# Fitting a helical minibinder to a bacterial globin

How does a small protein cover a patch of aromatic and aliphatic side chains while also satisfying the charged and polar groups around it? That is the problem posed by this site on a globin of the protozoan/cyanobacterial family, from Bacteriovoracales. Every structure and every effect on binding described here comes from computation, not experiment.

Target: MTGNDYEINIIEKVTRTFYTKAINDVFIGYHFRKITAKNVPLANIDDFNEHLEVINAFWQSQLLGIKFPRPAAHLLEAHEYLNIRLGELGRWVILFKETLEEYREENPEFINAWEVKIDAFQTGFKKYFFKK

Starting binder: NQTQAEILEGLIAALKEQIAKGKPPRYVYFFALQLMFLGMFQLFQLLEAVENGEGAEEVKEDLKEFKVLFAELQKLYKEAKEKAEAAIAAENN

Here is the predicted structure of the unmutated complex.
Amino acid sequence: MTGNDYEINIIEKVTRTFYTKAINDVFIGYHFRKITAKNVPLANIDDFNEHLEVINAFWQSQLLGIKFPRPAAHLLEAHEYLNIRLGELGRWVILFKETLEEYREENPEFINAWEVKIDAFQTGFKKYFFKK
Amino acid sequence: NQTQAEILEGLIAALKEQIAKGKPPRYVYFFALQLMFLGMFQLFQLLEAVENGEGAEEVKEDLKEFKVLFAELQKLYKEAKEKAEAAIAAENN
């Protein structure tokens, strides 16, 4: 594998595993679990490949400096409020860190560096929106 | 070199594409939620860079453009959340 191919592969695995956890989570994925619990069909991670392509490209850009694909420009409108609860952030971070742990043995240096960025994200959220 | 605002613009376009394809409301909402977290990840990196003074002019311009785009993502997220909740309510009746 080339230098980035190894990390790209890990990013794809982490992203897929995280999304699988998130769609099945009782807190942040409950909208999907309600569908599954009352009316089949069950959520299938393979239905989310279009999401995963975008999220993989995002992490490749943030972690590896790979250019993110840009679609055609769109007109912008300003709006006011962040509508994310602290509990949702907390759960997102927990699931993401659990996912990173599953792949740490495979590439500990890369996973350690990624986790540092996730920890910084959580600290920044508390600092800039709730507490310092 | 691609700015964080340019990357966020791409995330927003991807969300709008899912909407234009007529994807189910829950599918769109879940994507929008994930993109909100990714956008916040970017925002906090920009805010820290501004606070630390590194690349001050370029980072400040990026942050200014980023905030406008982030407001657009927040609007789309709110709309997607409302549609998903309405779809669930309709199914439960």

The binder has three helices. Each trial mutates the template, meaning the best design so far, and is compared with it.

## K23N/Y29Q/F41Y

Binder Lys23 forms a salt bridge with target Glu50, Tyr29 rests on target His31, and Phe41 lies among the target's Phe58, Trp59, Gln62, Lys117 and Phe121. Is predicted binding lower or higher after K23N/Y29Q/F41Y?

Neither; it is essentially the same, and the template stays. Asn23 loses the bridge, while Gln29 and Tyr41 keep the old partners, suggesting room for a hydroxyl at 41.

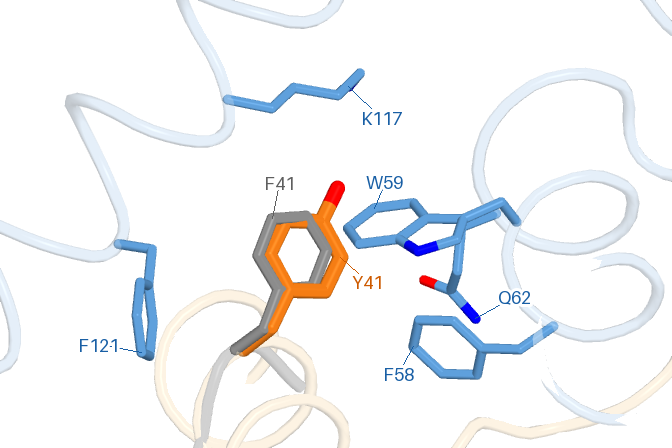
F41Y beside target Phe58, Trp59 and Phe121, with the old side chain gray, the new one orange and target residues blue. Throughout, dashed lines are the polar contacts of just the one model drawn; the text follows the consensus of the predictions, so the two can differ.

## L11R/F30Y/L38R/M40A

Binder Leu11 and Leu38 both touch target Phe58, Phe30 meets target Tyr19 and Phe32, and Met40 meets target Ile84 and Phe121. Is this variant predicted to bind more tightly than the template?

No; it is far weaker, with no reliable pose. Pushing two arginines against aromatic rings is a plausible cause, though no mutation is isolated.

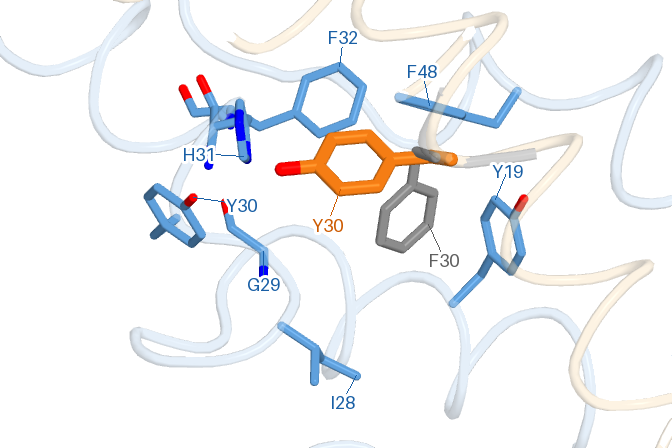
F30Y, laid onto the earlier design's pose, near target Tyr19, Phe32 and Phe48.

## Y29L/F41W/A71L

Binder Tyr29 touches target His31, Phe41 sits by target Trp59 and Phe121, and Ala71 contacts target Ala78. Do these larger and smaller replacements compromise predicted binding?

No, it is intact but no better, so the template stays. Both leucines keep the old partners. Trp41 adds target Ile118 and a hydrogen bond to Gln62, but binder Gln45 loses its own bond to that glutamine, perhaps an even exchange.

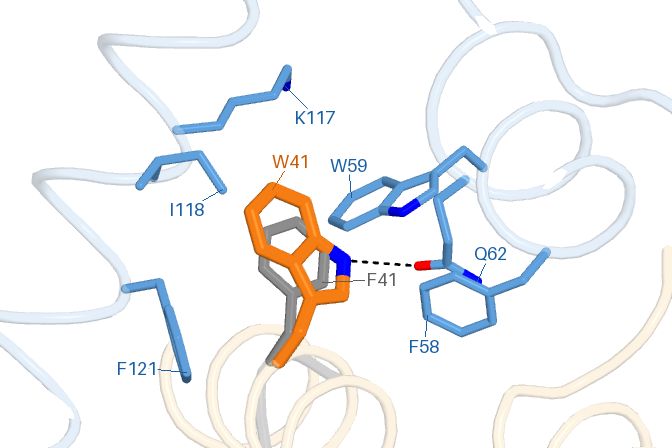
F41W among target Phe58, Trp59, Gln62, Ile118 and Phe121.

## E9Q/Y29F/L38M/E48D

Binder Glu9 grazes target Arg70, Tyr29 touches target His31, Leu38 meets target Phe58 and Trp59, and Glu48 pairs with target Lys127. Does modelled binding fall or rise?

It barely moves, and nothing is carried forward. Gln9 bonds to the backbone of target Ala73, Met38 trades target Trp59 for Ile55, and Phe29 and Asp48 keep their partners. These conservative swaps apparently preserve the chemistry that matters.

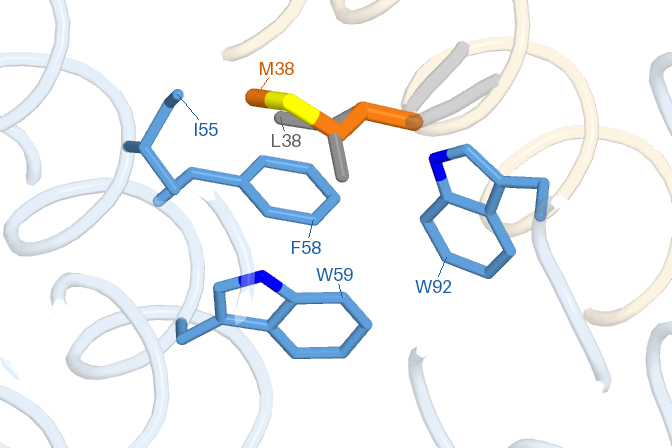
L38M near target Ile55, Phe58 and Trp59.

## L38M/F44Y/I88Q

Binder Leu38 lies against target Phe58 and Trp59, Phe44 against target Phe121, Phe125 and Tyr128, and Ile88 against target His31. Is tighter binding predicted?

No, it is essentially unchanged, and the template stands. Met38 again reaches target Ile55, and Gln88 almost lets go. Tyr44 gains target Ala120 but leaves Phe125 and Phe129, suggesting some freedom in where this ring sits.

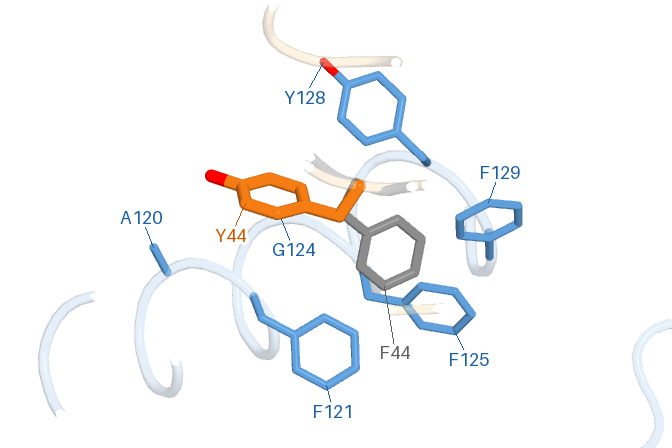
F44Y near target Ala120, Phe121, Phe125 and Tyr128.

## A13E/Q18E/V68A/A71G

On helix 1, binder Ala13 touches target Pro71 and Gln18 hydrogen-bonds to target Glu50. On helix 3, Val68 and Ala71 touch target Leu76 and Ala78, respectively. Do these mutations hurt predicted binding?

They don't; they strengthen it, and this becomes the template. Glu18 switches to target His51, a suitable hydrogen-bond partner for a carboxylate. Glu13 finds no steady partner, and Ala68 and Gly71 only skim the target. The histidine bond may help, but the credit cannot be divided.

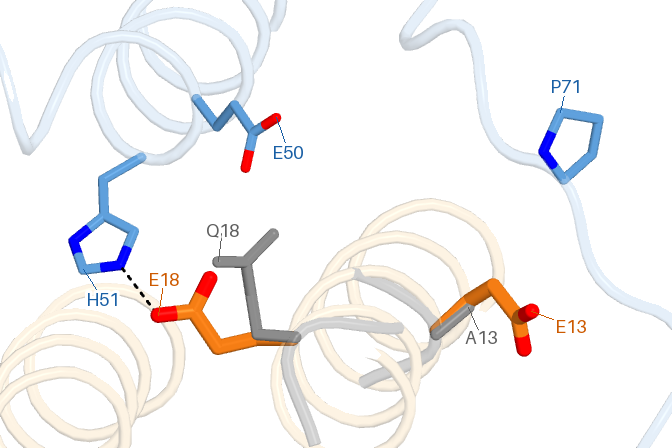
Q18E and A13E with target Glu50, His51 and Pro71.

## A14H/L38P/K81E

Binder Ala14 touches target Val54 and Arg70, Leu38 covers target Phe58 and Trp59, and Lys81 sits near the like-charged target Arg85. Is computed binding lower or higher afterward?

Much higher, and all three mutations enter the template. His14 reaches target Val54, Phe68 and Pro71 and hydrogen-bonds to the Pro69 backbone. Pro38 keeps only target Phe58, and Glu81 has no steady contact. Fuller packing at 14 and relief of repulsion at 81 may both contribute.

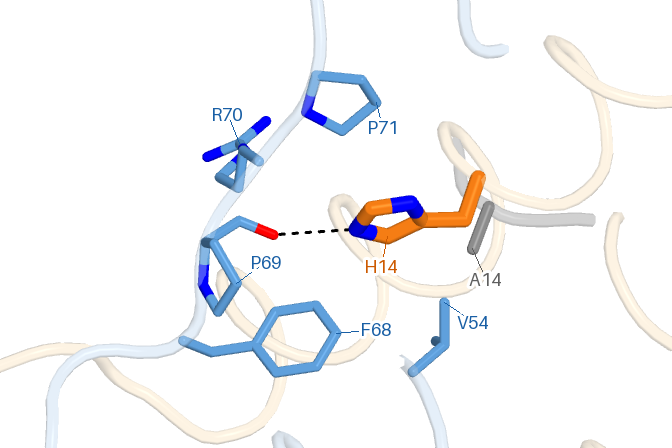
A14H among target Val54, Phe68, Pro69 and Pro71.

## L35Y/F37H/Q42M/E51L

Binder Leu35 skims target Val54 and Ile55, while Phe37 nestles among target Leu89, Trp92, Phe96 and Phe121. Gln42 touches target Phe58, and Glu51 pairs with target Lys127. Is this variant expected to hold more tightly?

No; it fares far worse, and no convincing complex emerges. A polar histidine probably suits the greasy pocket poorly, although the other mutations could share the blame.

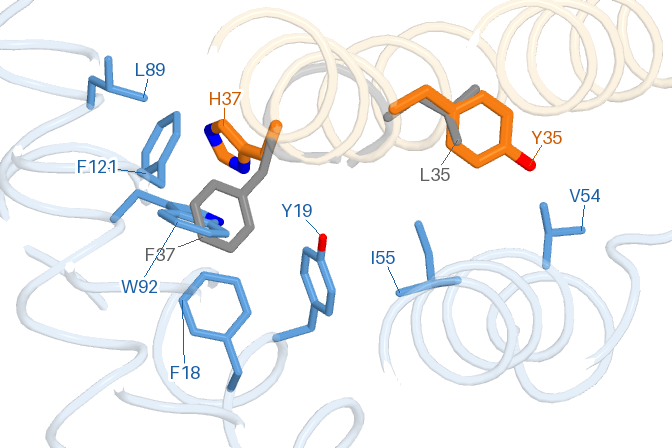
F37H and L35Y near target Val54, Ile55, Leu89, Trp92 and Phe121.

## Q74I

Binder Gln74 lies along target Tyr81, Leu82 and Ile84 and hydrogen-bonds to the Leu82 backbone. Does Q74I compromise predicted binding?

Yes, severely, so Gln74 stays. Isoleucine retains only target Leu82. Shorter and unable to hydrogen-bond through its side chain, it probably cannot follow this loop as glutamine does.

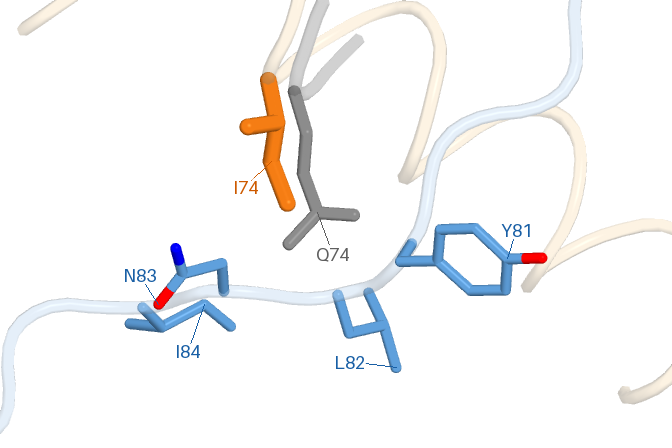
Q74I beside target Tyr81, Leu82 and Ile84.

## K23E/L33F/K75E

Binder Lys23 pairs with target Glu50, Leu33 touches target His31, and Lys75 rests on target His79. Which way does predicted binding move?

Sharply down, and the variant is dropped. Phe33 reaches target Phe32 and Trp92, but neither glutamate finds a partner. Losing the bridge was tolerated in the trial containing K23N, so charge reversal near target acids, or crowding at 33, may matter more.

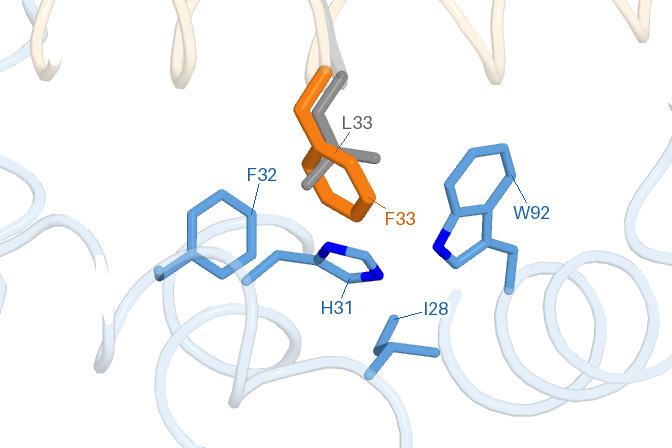
L33F near target His31, Phe32 and Trp92.

## Q2F

Near the binder's N-terminus, Gln2 touches target Lys67 and Phe68 and hydrogen-bonds to the Phe68 backbone. Does Q2F give tighter modelled binding?

No; it is far weaker, with no trustworthy pose, and Gln2 stays. The polar attachment may matter, though these few contacts hardly explain so large a loss.

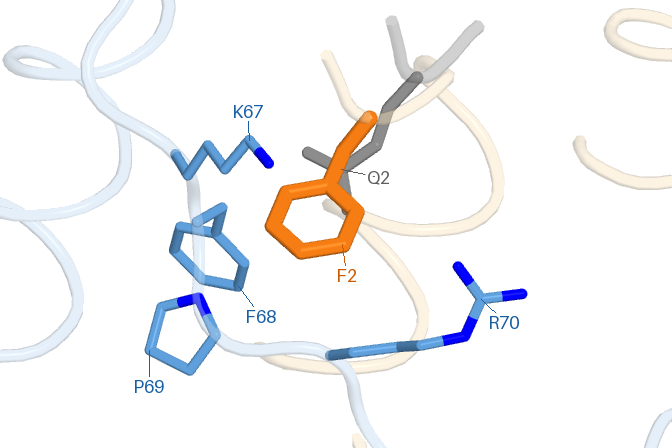
Q2F beside target Lys67, Phe68 and Pro69.

## F30Y

Binder Phe30 now sits against target Ile23, Phe32 and Phe48. Does F30Y on its own weaken predicted binding?

It doesn't; it strengthens it and joins the template. Tyr30 keeps target Phe32 and Phe48, adds Ile35 and Ala43, and hydrogen-bonds to the backbone of Phe32 and Ile35. The hydroxyl apparently satisfies backbone groups while the ring stays packed. This suggests that the earlier loss with F30Y came from its companion mutations, although the template has changed since.

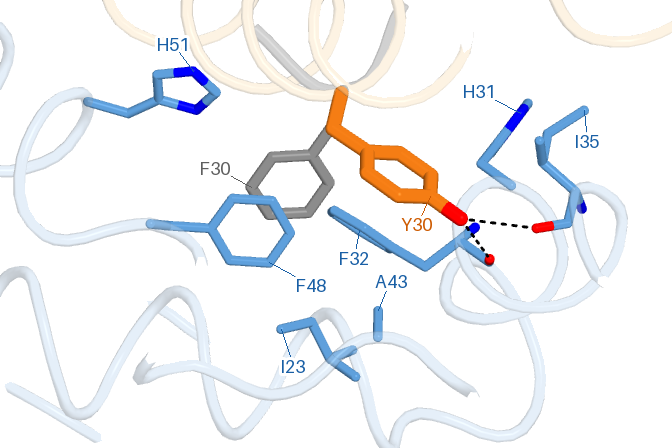
F30Y among target Phe32, Ile35, Ala43 and Phe48.

## K78R

Binder Lys78 has no steady target partner. Is predicted binding lower or higher after K78R?

Neither, so the template is kept. Arg78 touches target Leu82, but the charge is unchanged and this peripheral contact seems to add little.

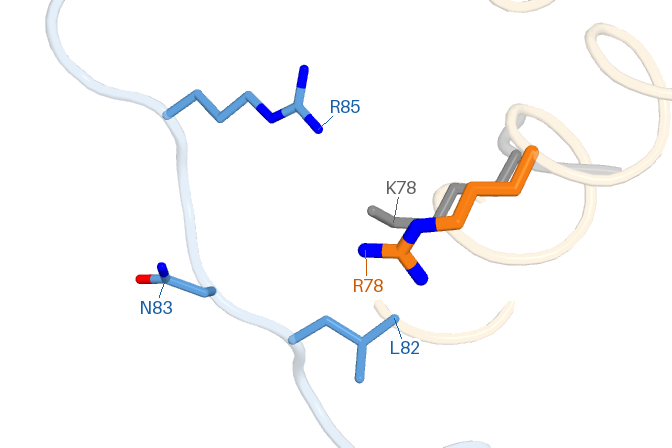
K78R near target Leu82, Asn83 and Arg85.

## F44H

Binder Phe44 contacts target Ile84, Phe121, Gly124, Phe125 and Tyr128. Is the histidine variant predicted to bind more tightly?

No, binding is essentially unchanged, and Phe44 stays. His44 keeps target Phe121 and Tyr128 and hydrogen-bonds to the Ala120 backbone. Together with the tyrosine variant, this suggests that a polar ring can serve here.

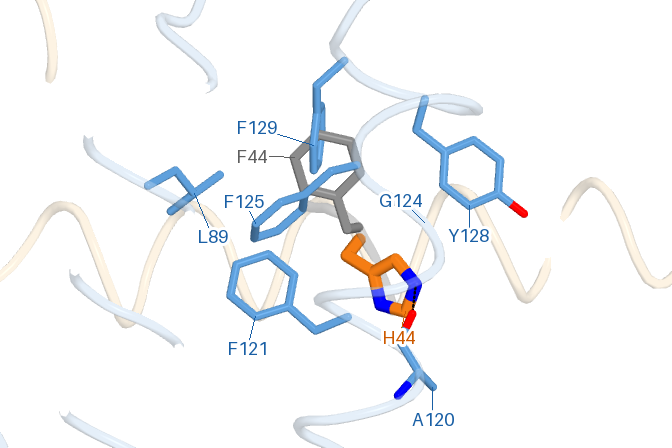
F44H near target Ala120, Phe121, Tyr128 and Phe129.

## P38A

Binder Pro38, within helix 2, touches target Phe58. Does P38A compromise computed binding?

Yes, and proline is retained. Ala38 still touches target Phe58, so local contacts do not explain the drop. Farther along, binder Arg26 loses target Ile35 and Val40, hinting that proline shapes how the helix lies.

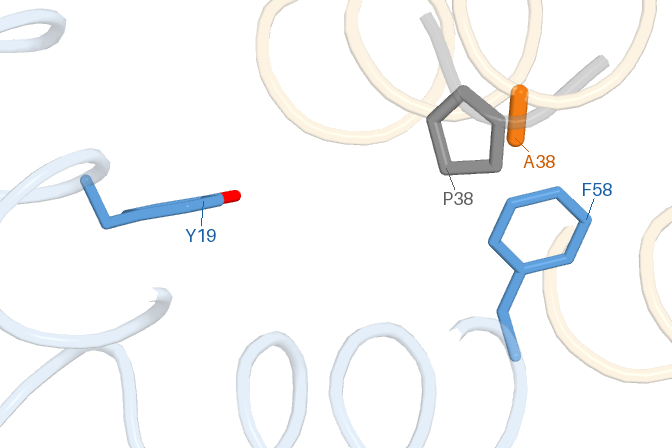
P38A with target Tyr19 and Phe58.

## E72R

Binder Glu72 lies against target Leu76, Glu77 and His79, bonding to the Glu77 backbone despite their like charges. Does predicted binding fall or rise with E72R?

It falls steeply, and Glu72 stays. Arg72 keeps the backbone bond but loses the packing and forms no salt bridge. Fit against this loop seems to outweigh simple charge matching.

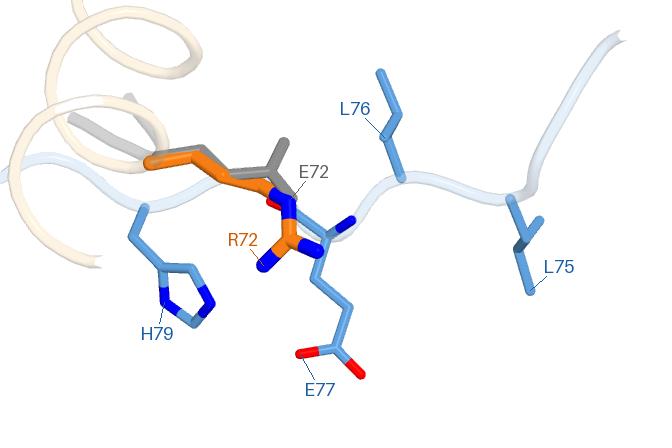
E72R beside target Leu76, Glu77 and His79.

## What does this target want from a binder?

The best design carries A13E/A14H/Q18E/F30Y/L38P/V68A/A71G/K81E and is predicted to bind far better than the start.

Final binder: NQTQAEILEGLIEHLKEEIAKGKPPRYVYYFALQLMFPGMFQLFQLLEAVENGEGAEEVKEDLKEFKALFGELQKLYKEAEEKAEAAIAAENN

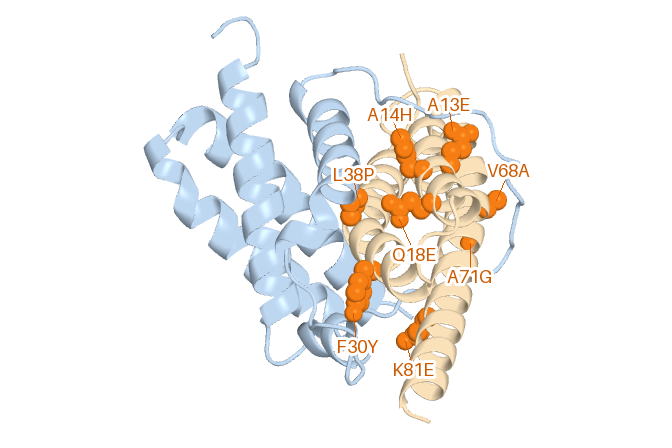
The final complex, with the target pale blue, the binder pale orange and side chains that differ from the start as orange spheres.

The predictions favor a largely hydrophobic helix 2, with binder Phe37, Met40 and Phe41 against the target's aromatic core around Trp59, Trp92 and Phe121. Positions 41 and 44 accept several kinds of ring, and 38 prefers proline to alanine.

Around that core, they favor side chains that both pack and hydrogen-bond to target backbone, as binder Gln2, Tyr30 and Glu72 do. Glutamine also beats isoleucine at 74. Binder His14, Glu18 and Glu81 belong to successful combinations, with Glu81 finally pairing with target Lys34.

The predictions discourage swapping these polar anchors for hydrophobic residues, or reversing a charge merely because a like charge is near. Less certainly, since those mutations came in groups, they discourage arginine against target Phe58 and histidine in the pocket that binder Phe37 fills.